# Minibinder variants against a Micrococcales VOC family protein

The target was a VOC family protein from Micrococcales.

Target sequence: MSISSVPSSRTALLRDMHHVGYVVDDLEAAVAAAVRTTGAGPFFYSEHVQLGEVTSGGAPATFDHSSAIGQLGDTRVEFMVVHDSAPRTVSENMATPRTPALHHIAWAVDDWDLVVGTLEREGAPSYMQARFGTMHTSYHDATHLFGHHVEVHHRTPDFEAFFNMVRDASLHWDGSDSFRALAL

Starting binder: MEYVAFYKVYINAYEKIEKGKRFSPEYERFIREMAEEILEKVESGEYETDEEDEELLEVLREIVKILRRR

Predicted complex (target, then binder):
Amino acid sequence: MSISSVPSSRTALLRDMHHVGYVVDDLEAAVAAAVRTTGAGPFFYSEHVQLGEVTSGGAPATFDHSSAIGQLGDTRVEFMVVHDSAPRTVSENMATPRTPALHHIAWAVDDWDLVVGTLEREGAPSYMQARFGTMHTSYHDATHLFGHHVEVHHRTPDFEAFFNMVRDASLHWDGSDSFRALAL
Amino acid sequence: MEYVAFYKVYINAYEKIEKGKRFSPEYERFIREMAEEILEKVESGEYETDEEDEELLEVLREIVKILRRR
Repeated sequence: MSISSVPSSRTALLRDMHHVGYVVDDLEAAVAAAVRTTGAGPFFYSEHVQLGEVTSGGAPATFDHSSAIGQLGDTRVEFMVVHDSAPRTVSENMATPRTPALHHIAWAVDDWDLVVGTLEREGAPSYMQARFGTMHTSYHDATHLFGHHVEVHHRTPDFEAFFNMVRDASLHWDGSDSFRALAL
Repeated sequence: MEYVAFYKVYINAYEKIEKGKRFSPEYERFIREMAEEILEKVESGEYETDEEDEELLEVLREIVKILRRR
């Protein structure tokens, strides 16, 4: 009996999980706790991430948040502090009854249009998209499918190089300087 | 410039770096090395450019110049 090692392209759309995202009240406190309990890190942070071409429902939008991301084993952990948005529905989709809270899992994908379109057909349309030139990210309320939100990142060489830096910083890391500045 | 998925990152980083803002050594090295790689590929002809790309190319050259001094 031969079992295919490659599922059909349609069934493998969300294959490469990239990171787990939490909404928190304080980035540095959340990082410190993660370092103490899991050994994740070091974390790289940016306050008030400067997103380009933010849209919601196809119309111009804003999403003001701060972020820290660090390596944990073969995956990454992201902490987000949500400051504000327009329209309010963007930040309302990030709201949780309490913080810290698990909010989303992010996937890195090769075929952006196919993945985003599939989520929309499955009843999880995007509530926010943002661009950095040709790089796209998109947020989806997929709680009816998975019990959490989904973030889709377009996988590009620059995206991969950035996260290789994050992973490389974790190798043989001694736990010092766990909260390191970057600009995103 | 369709080859540069992270172009917004370079513009934002430059605006802060030219004002003297310091970031982690790993990030400063990452940005410098990516800028150097892009400039190298433009010089070799691997990346085709036009008049619309000049602003980004100038920013990349300045990033490399500033960060090499740090």

All structures and outcomes here came from computational prediction, and none was measured experimentally.

## 1. E2N, K8M, M34V

These replacements affected the binder's loop residue Glu2, Lys8 in helix 1 and Met34 in helix 2. None had known contacts, because the starting design, the initial baseline, could not be placed reliably on the target. Swapped into the baseline, the three impaired predicted binding. The variant could not be placed either, leaving no structural explanation.

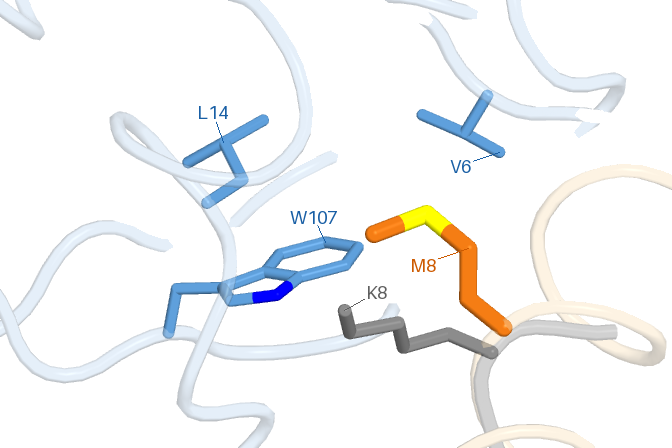
K8M near target Val6, Leu14 and Trp107, with the old binder overlaid on the new pose (old side chain gray, new orange, target residues blue). Each close-up shows one of several predicted models, with close polar atoms joined by dashes; the discussion ignores those that don't recur across predictions.

## 2. A5L, K8P, S24M

Binder Ala5 and Lys8 sat in helix 1 and Ser24 in a loop, all without defined partners. This variant was a worse predicted binder than the baseline. Its position stayed uncertain. Proline may have disturbed the helix, but its effect was not isolated.

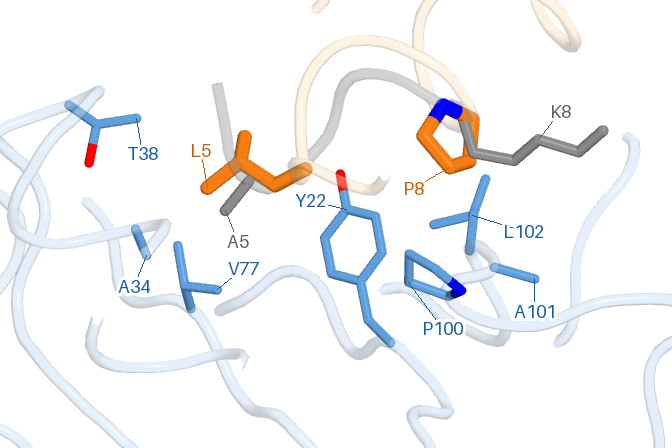
A5L and K8P near target Tyr22, Val77 and Leu102, with the old binder overlaid on the new pose.

## 3. E26W

Binder Glu26, in helix 2, had no established contact. When E26W was modeled, the complex was destabilized. Trading the acid for a large aromatic ring produced no dependable binding mode.

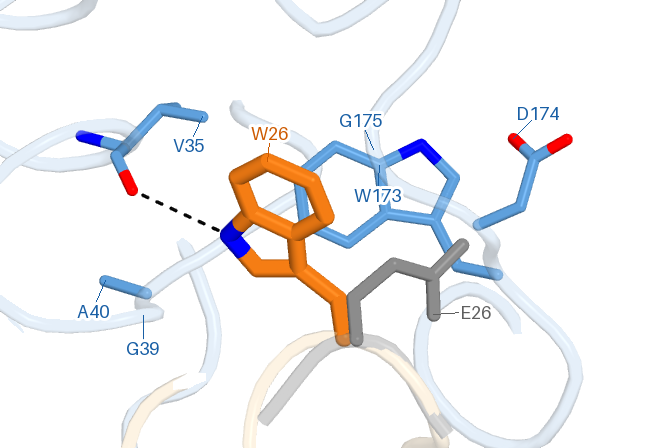
E26W near target Val35, Trp173 and Asp174, with the old binder overlaid on the new pose.

## 4. F6L, K8F, I17L

Binder Phe6, Lys8 and Ile17 all lay in helix 1, with no assignable partners. Predicted affinity for the variant went down. Rearranging the helix's hydrophobic side chains left the docking unresolved.

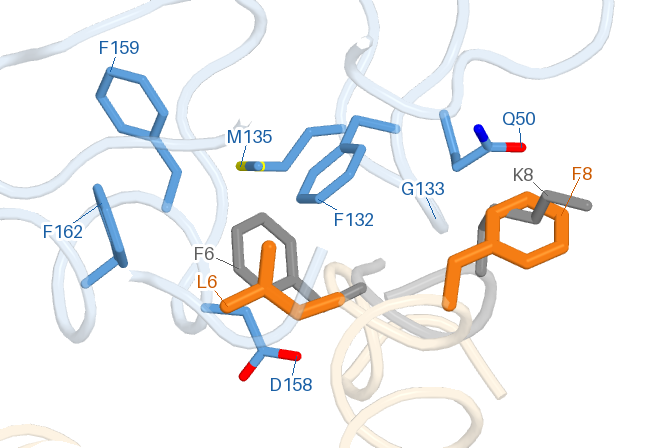
F6L and K8F near target Phe132, Met135 and Phe162.

## 5. K8I

Here binder Lys8, still without a known partner, was replaced alone. The predicted outcome against the baseline was a loss. Isoleucine removed a charge and is less comfortable in helices, but no trustworthy pose showed whether either mattered.

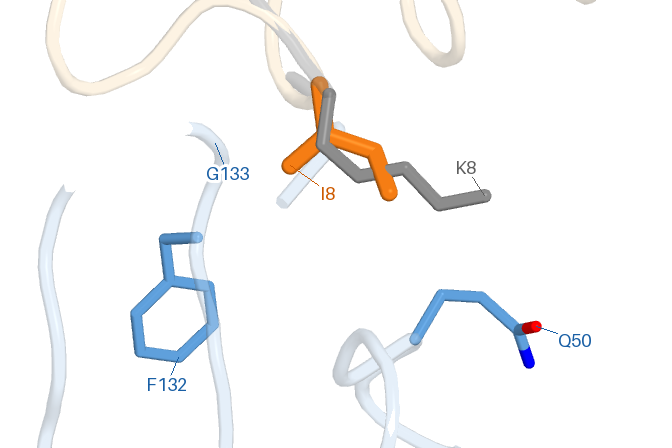
K8I near target Gln50, Phe132 and Gly133.

## 6. K8I, F23I, E26N

K8I was combined with replacements at binder Phe23 in the loop and Glu26 in helix 2, whose contacts were equally undefined. Together they weakened modeled binding. Again, no clear interface emerged to explain why.

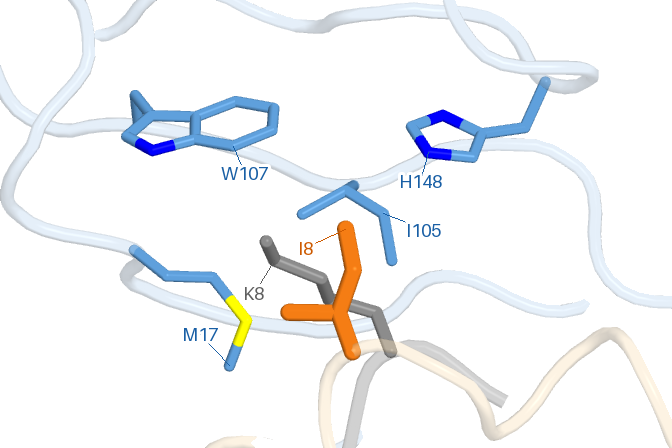
K8I near target Met17, Ile105 and Trp107, with the old binder overlaid on the new pose.

## 7. E26Y

Binder Glu26, with no assigned partner, became tyrosine. The variant was predicted to bind less well than the baseline. Like tryptophan, this ring failed to settle the binder on a site.

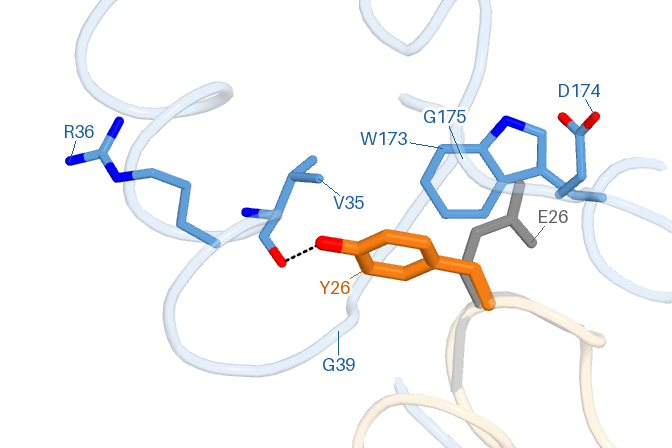
E26Y near target Val35, Arg36 and Trp173, with the old binder overlaid on the new pose.

## 8. S24Y

Binder Ser24, in the loop before helix 2, had no identifiable contact. When S24Y was modeled, the complex was stabilized, and the variant became the baseline.

The binder now had a defined position. Tyr24 hydrogen-bonded to target Asp177 and rested against Asp177, Arg180 and Leu184. Tyrosine offers both a broad ring and a hydroxyl, which probably suited this mixed charged and nonpolar patch near the target's C-terminus.

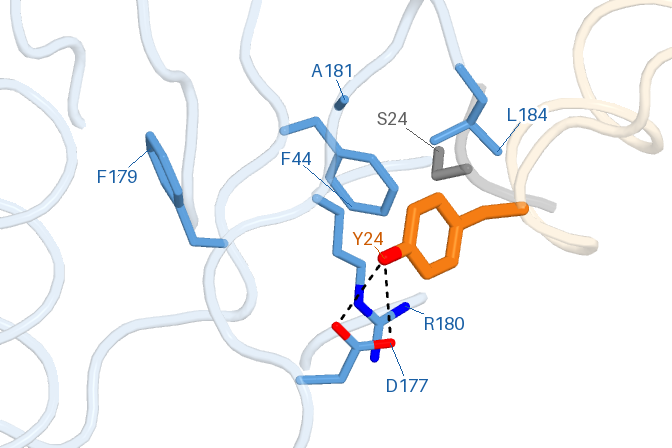
S24Y near target Asp177, Arg180 and Leu184.

## 9. F6L, Y24S, M34Q

Binder Phe6 had packed against target Asp158, Phe159 and Phe162, with a backbone hydrogen bond to Asp158. Binder Tyr24 had held the Asp177 patch, and Met34 had touched target Asp158 and Ala161. Predicted affinity fell.

The docking became uncertain again. Removing the tyrosine may have contributed, but two other contact residues changed with it.

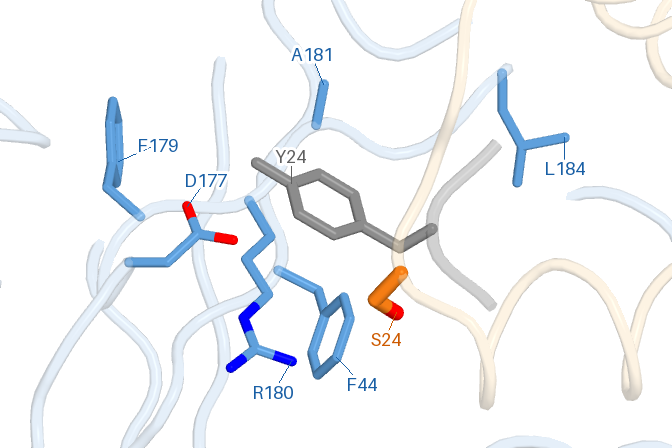
Y24S near target Asp177, Arg180 and Leu184.

## 10. E26D

Binder Glu26 had formed a salt bridge with target Arg180 and lain against Met165 and Ala169. Compared with the baseline, E26D was a predicted loss.

Asp26 kept the salt bridge and the Met165 contact, while exchanging target Ala169 for Phe44. These similar contacts did not explain the decline.

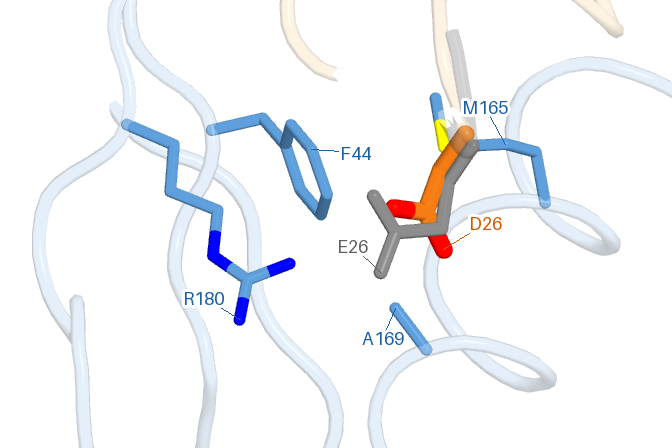
E26D near target Phe44, Met165, Ala169 and Arg180.

## 11. Y3R, Y24P

Binder loop residue Tyr3 had only grazed target Thr156, Pro157 and Asp158, while Tyr24 had engaged Asp177, Arg180 and Leu184. Swapped into the baseline, the pair severely impaired predicted binding.

No reliable pose remained. Proline could not supply tyrosine's hydrogen bond and may have distorted the loop, although Y3R could share responsibility.

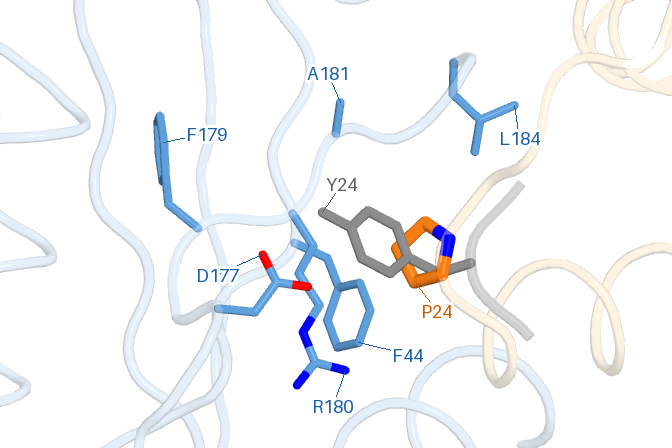
Y24P near target Asp177, Arg180 and Leu184.

## 12. E2L, E37K, Y47F

Binder Glu2 had touched target Thr134. Binder Glu37, in helix 2, had no consistent partner, and loop residue Tyr47 had brushed target Pro157. This variant was a far worse predicted binder than the baseline.

Its placement became unclear. Such sparse contacts hardly explained so large a drop, though the shift in charge may have mattered.

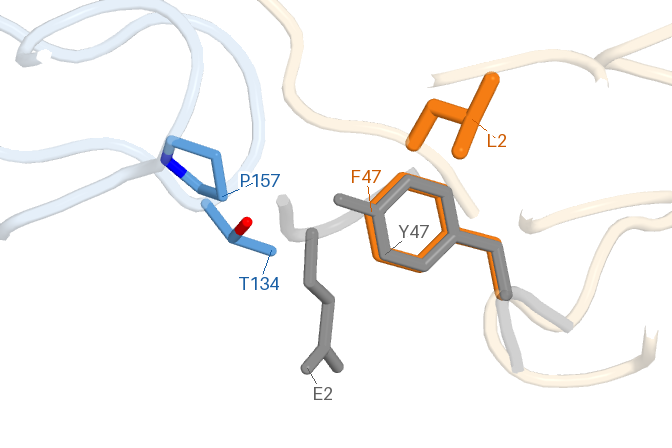
E2L and Y47F near target Thr134 and Pro157, with the variant overlaid on the earlier pose.

## 13. E2L, F6Y

Binder Glu2 had contacted target Thr134, and Phe6 had sat against target Asp158, Phe159 and Phe162. With both replacements modeled, the complex was destabilized.

The binder lost its defined position. An added hydroxyl might fit poorly beside two target phenylalanines, but E2L had also appeared in the previous loss, so the cause stayed open.

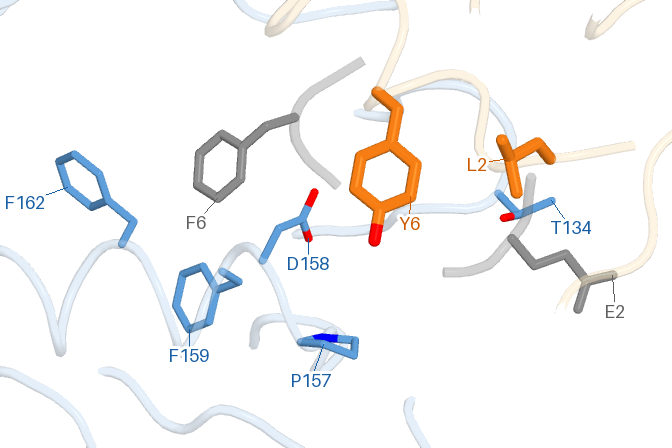
F6Y and E2L near target Thr134, Phe159 and Phe162, with the variant overlaid on the earlier pose.

## 14. A5G, Y24S, E26D

Binder Ala5 had touched target Met135 and Thr156, with a backbone hydrogen bond to Asp158. Binder Tyr24 had bonded to target Asp177, and Glu26 had paired with target Arg180. Predicted affinity rose sharply, and all three replacements entered the baseline.

Binder Gly5 made backbone-to-backbone hydrogen bonds with target Gly133 and Met135, plus backbone bonds to Thr134 and Asp158. Its neighbors Val4 and Tyr7 gained main-chain bonds to target Thr134 and Phe132, respectively, and Phe6 gained packing on target Met135. Binder Ser24 touched target Arg180 and paired its backbone with Ala181, while Asp26 kept the salt bridge. Lost contacts included binder Glu2 with target Thr134 and binder Lys16 with target Ala183.

Glycine's flexibility and lack of a side chain plausibly let the two backbones approach. However, A5G was never tested alone, so the gain belonged to the combination. Y24S and E26D had both appeared in losing variants, showing how much context could matter.

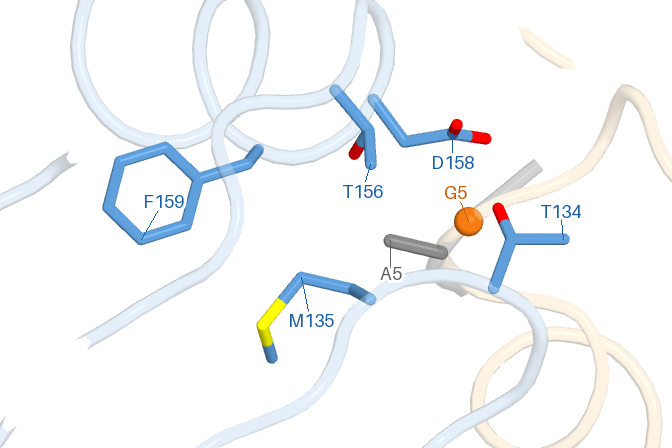
A5G near target Thr134, Met135, Thr156 and Asp158.

## 15. A13G, F30P

Binder Ala13, in helix 1, had lightly touched target Ala183. Binder Phe30, in helix 2, had packed against target Ala161, Phe162 and Met165. The predicted outcome was a large loss against the baseline.

The variant had no credible docking position. Both replacements tend to weaken helices, and F30P also removed a ring from a hydrophobic patch, so folding and packing may both have suffered.

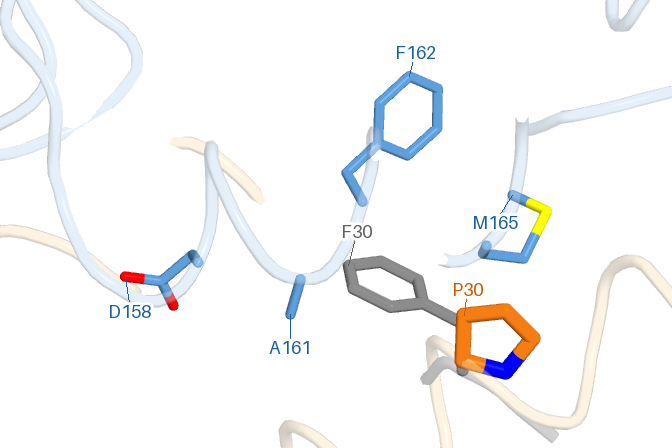
F30P near target Ala161, Phe162 and Met165, with the variant overlaid on the earlier pose.

## 16. F30L

This time binder Phe30, with its contacts to target Ala161, Phe162 and Met165, was replaced alone. The change greatly impaired predicted binding.

Leu30 made no lasting contact, and binder Tyr27 lost its packing on target Phe162. Since leucine is hydrophobic and helix-friendly, the position probably needed phenylalanine's size and flat shape.

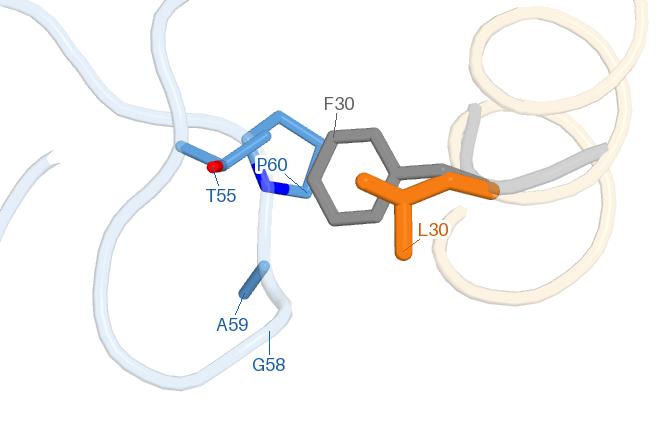
F30L near target Thr55, Ala59 and Pro60, with the old binder overlaid on the new pose.

## 17. K8R, Y27M

Binder Lys8 had touched target Gly52 and Phe132, sharing a backbone bond with the latter. Binder Tyr27, in helix 2, had packed on target Phe162, Leu182 and Ala183 and hydrogen-bonded to the Ala183 backbone. The variant was a better predicted binder and became the baseline.

The binder shifted. Arg8 had no steady partner, while Met27 nestled against target Phe44, Leu182 and Ala183. Binder Tyr7 gained packing on target Thr134 and Asp158 and a hydrogen bond to Asp158, whereas Val4 and Gly5 lost backbone bonds at target Gly133 and Thr134. Flexible methionine may have fitted this nonpolar patch better, but neither replacement was isolated.

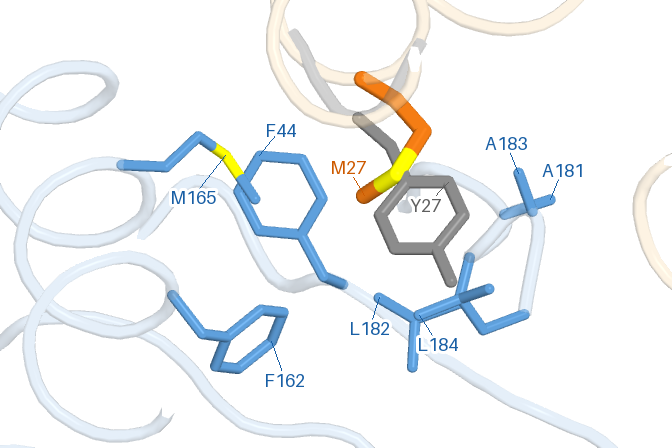
Y27M near target Phe44, Phe162, Leu182 and Ala183.

## 18. F23L

Binder Phe23, in the loop, had covered target Ala181, Leu182 and Ala183. When F23L was modeled, the complex was strongly destabilized, and the baseline was kept.

Leu23 merely skimmed target Leu184. The binder moved, gaining contacts through Glu2 and Phe6 but losing Tyr7's hold on target Thr134 and Asp158. The broad ring had probably anchored the whole pose on the target's tail.

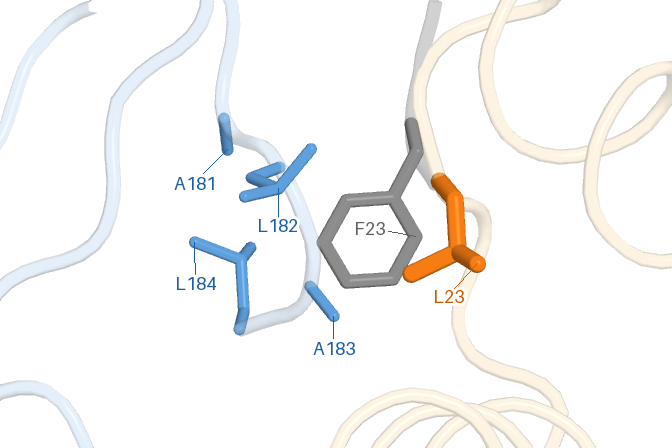
F23L near target Ala181, Leu182, Ala183 and Leu184.

## What the predictions favor

Variant 17 was the best design overall, with a confidently modeled interface and far better predicted binding than the start. It carried A5G, K8R, E26D and Y27M, with position 24 back at serine.

Final binder: MEYVGFYRVYINAYEKIEKGKRFSPDMERFIREMAEEILEKVESGEYETDEEDEELLEVLREIVKILRRR

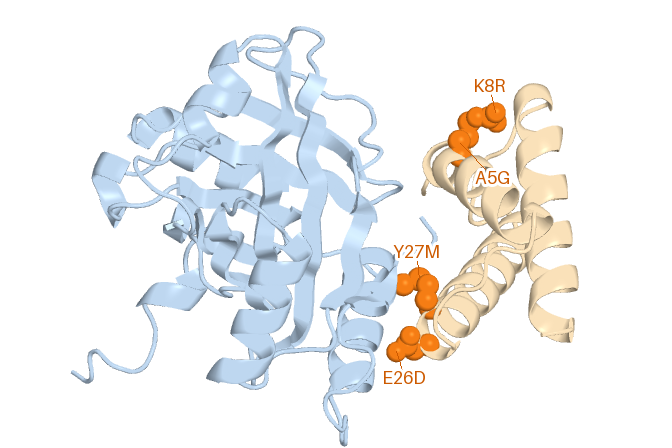
The whole final complex, with the target pale blue, the binder pale orange and side chains differing from the start as orange spheres.

The predictions favored two aromatic anchors on the binder: Phe23 on target Ala181 to Ala183, and Phe30 on target Ala161, Phe162 and Met165. Around them, flexible, nonpolar Met27 met target Phe44, Leu182 and Ala183, while binder Val9, Tyr10, Ala13 and Ile31 gathered around target Leu184.

Polar contacts complemented this packing. An acid at binder position 26 paired with target Arg180, which Ser24 also touched. Binder Tyr7 hydrogen-bonded to target Asp158, with Met34 packed on the same residue and Phe6 on target Arg131. Gly5, Ser24 and Asp26 were favored as a set.

The clearest thing to avoid was shrinking either anchor to leucine. Every variant that introduced proline or replaced Phe6 also lost predicted affinity, though always alongside other changes.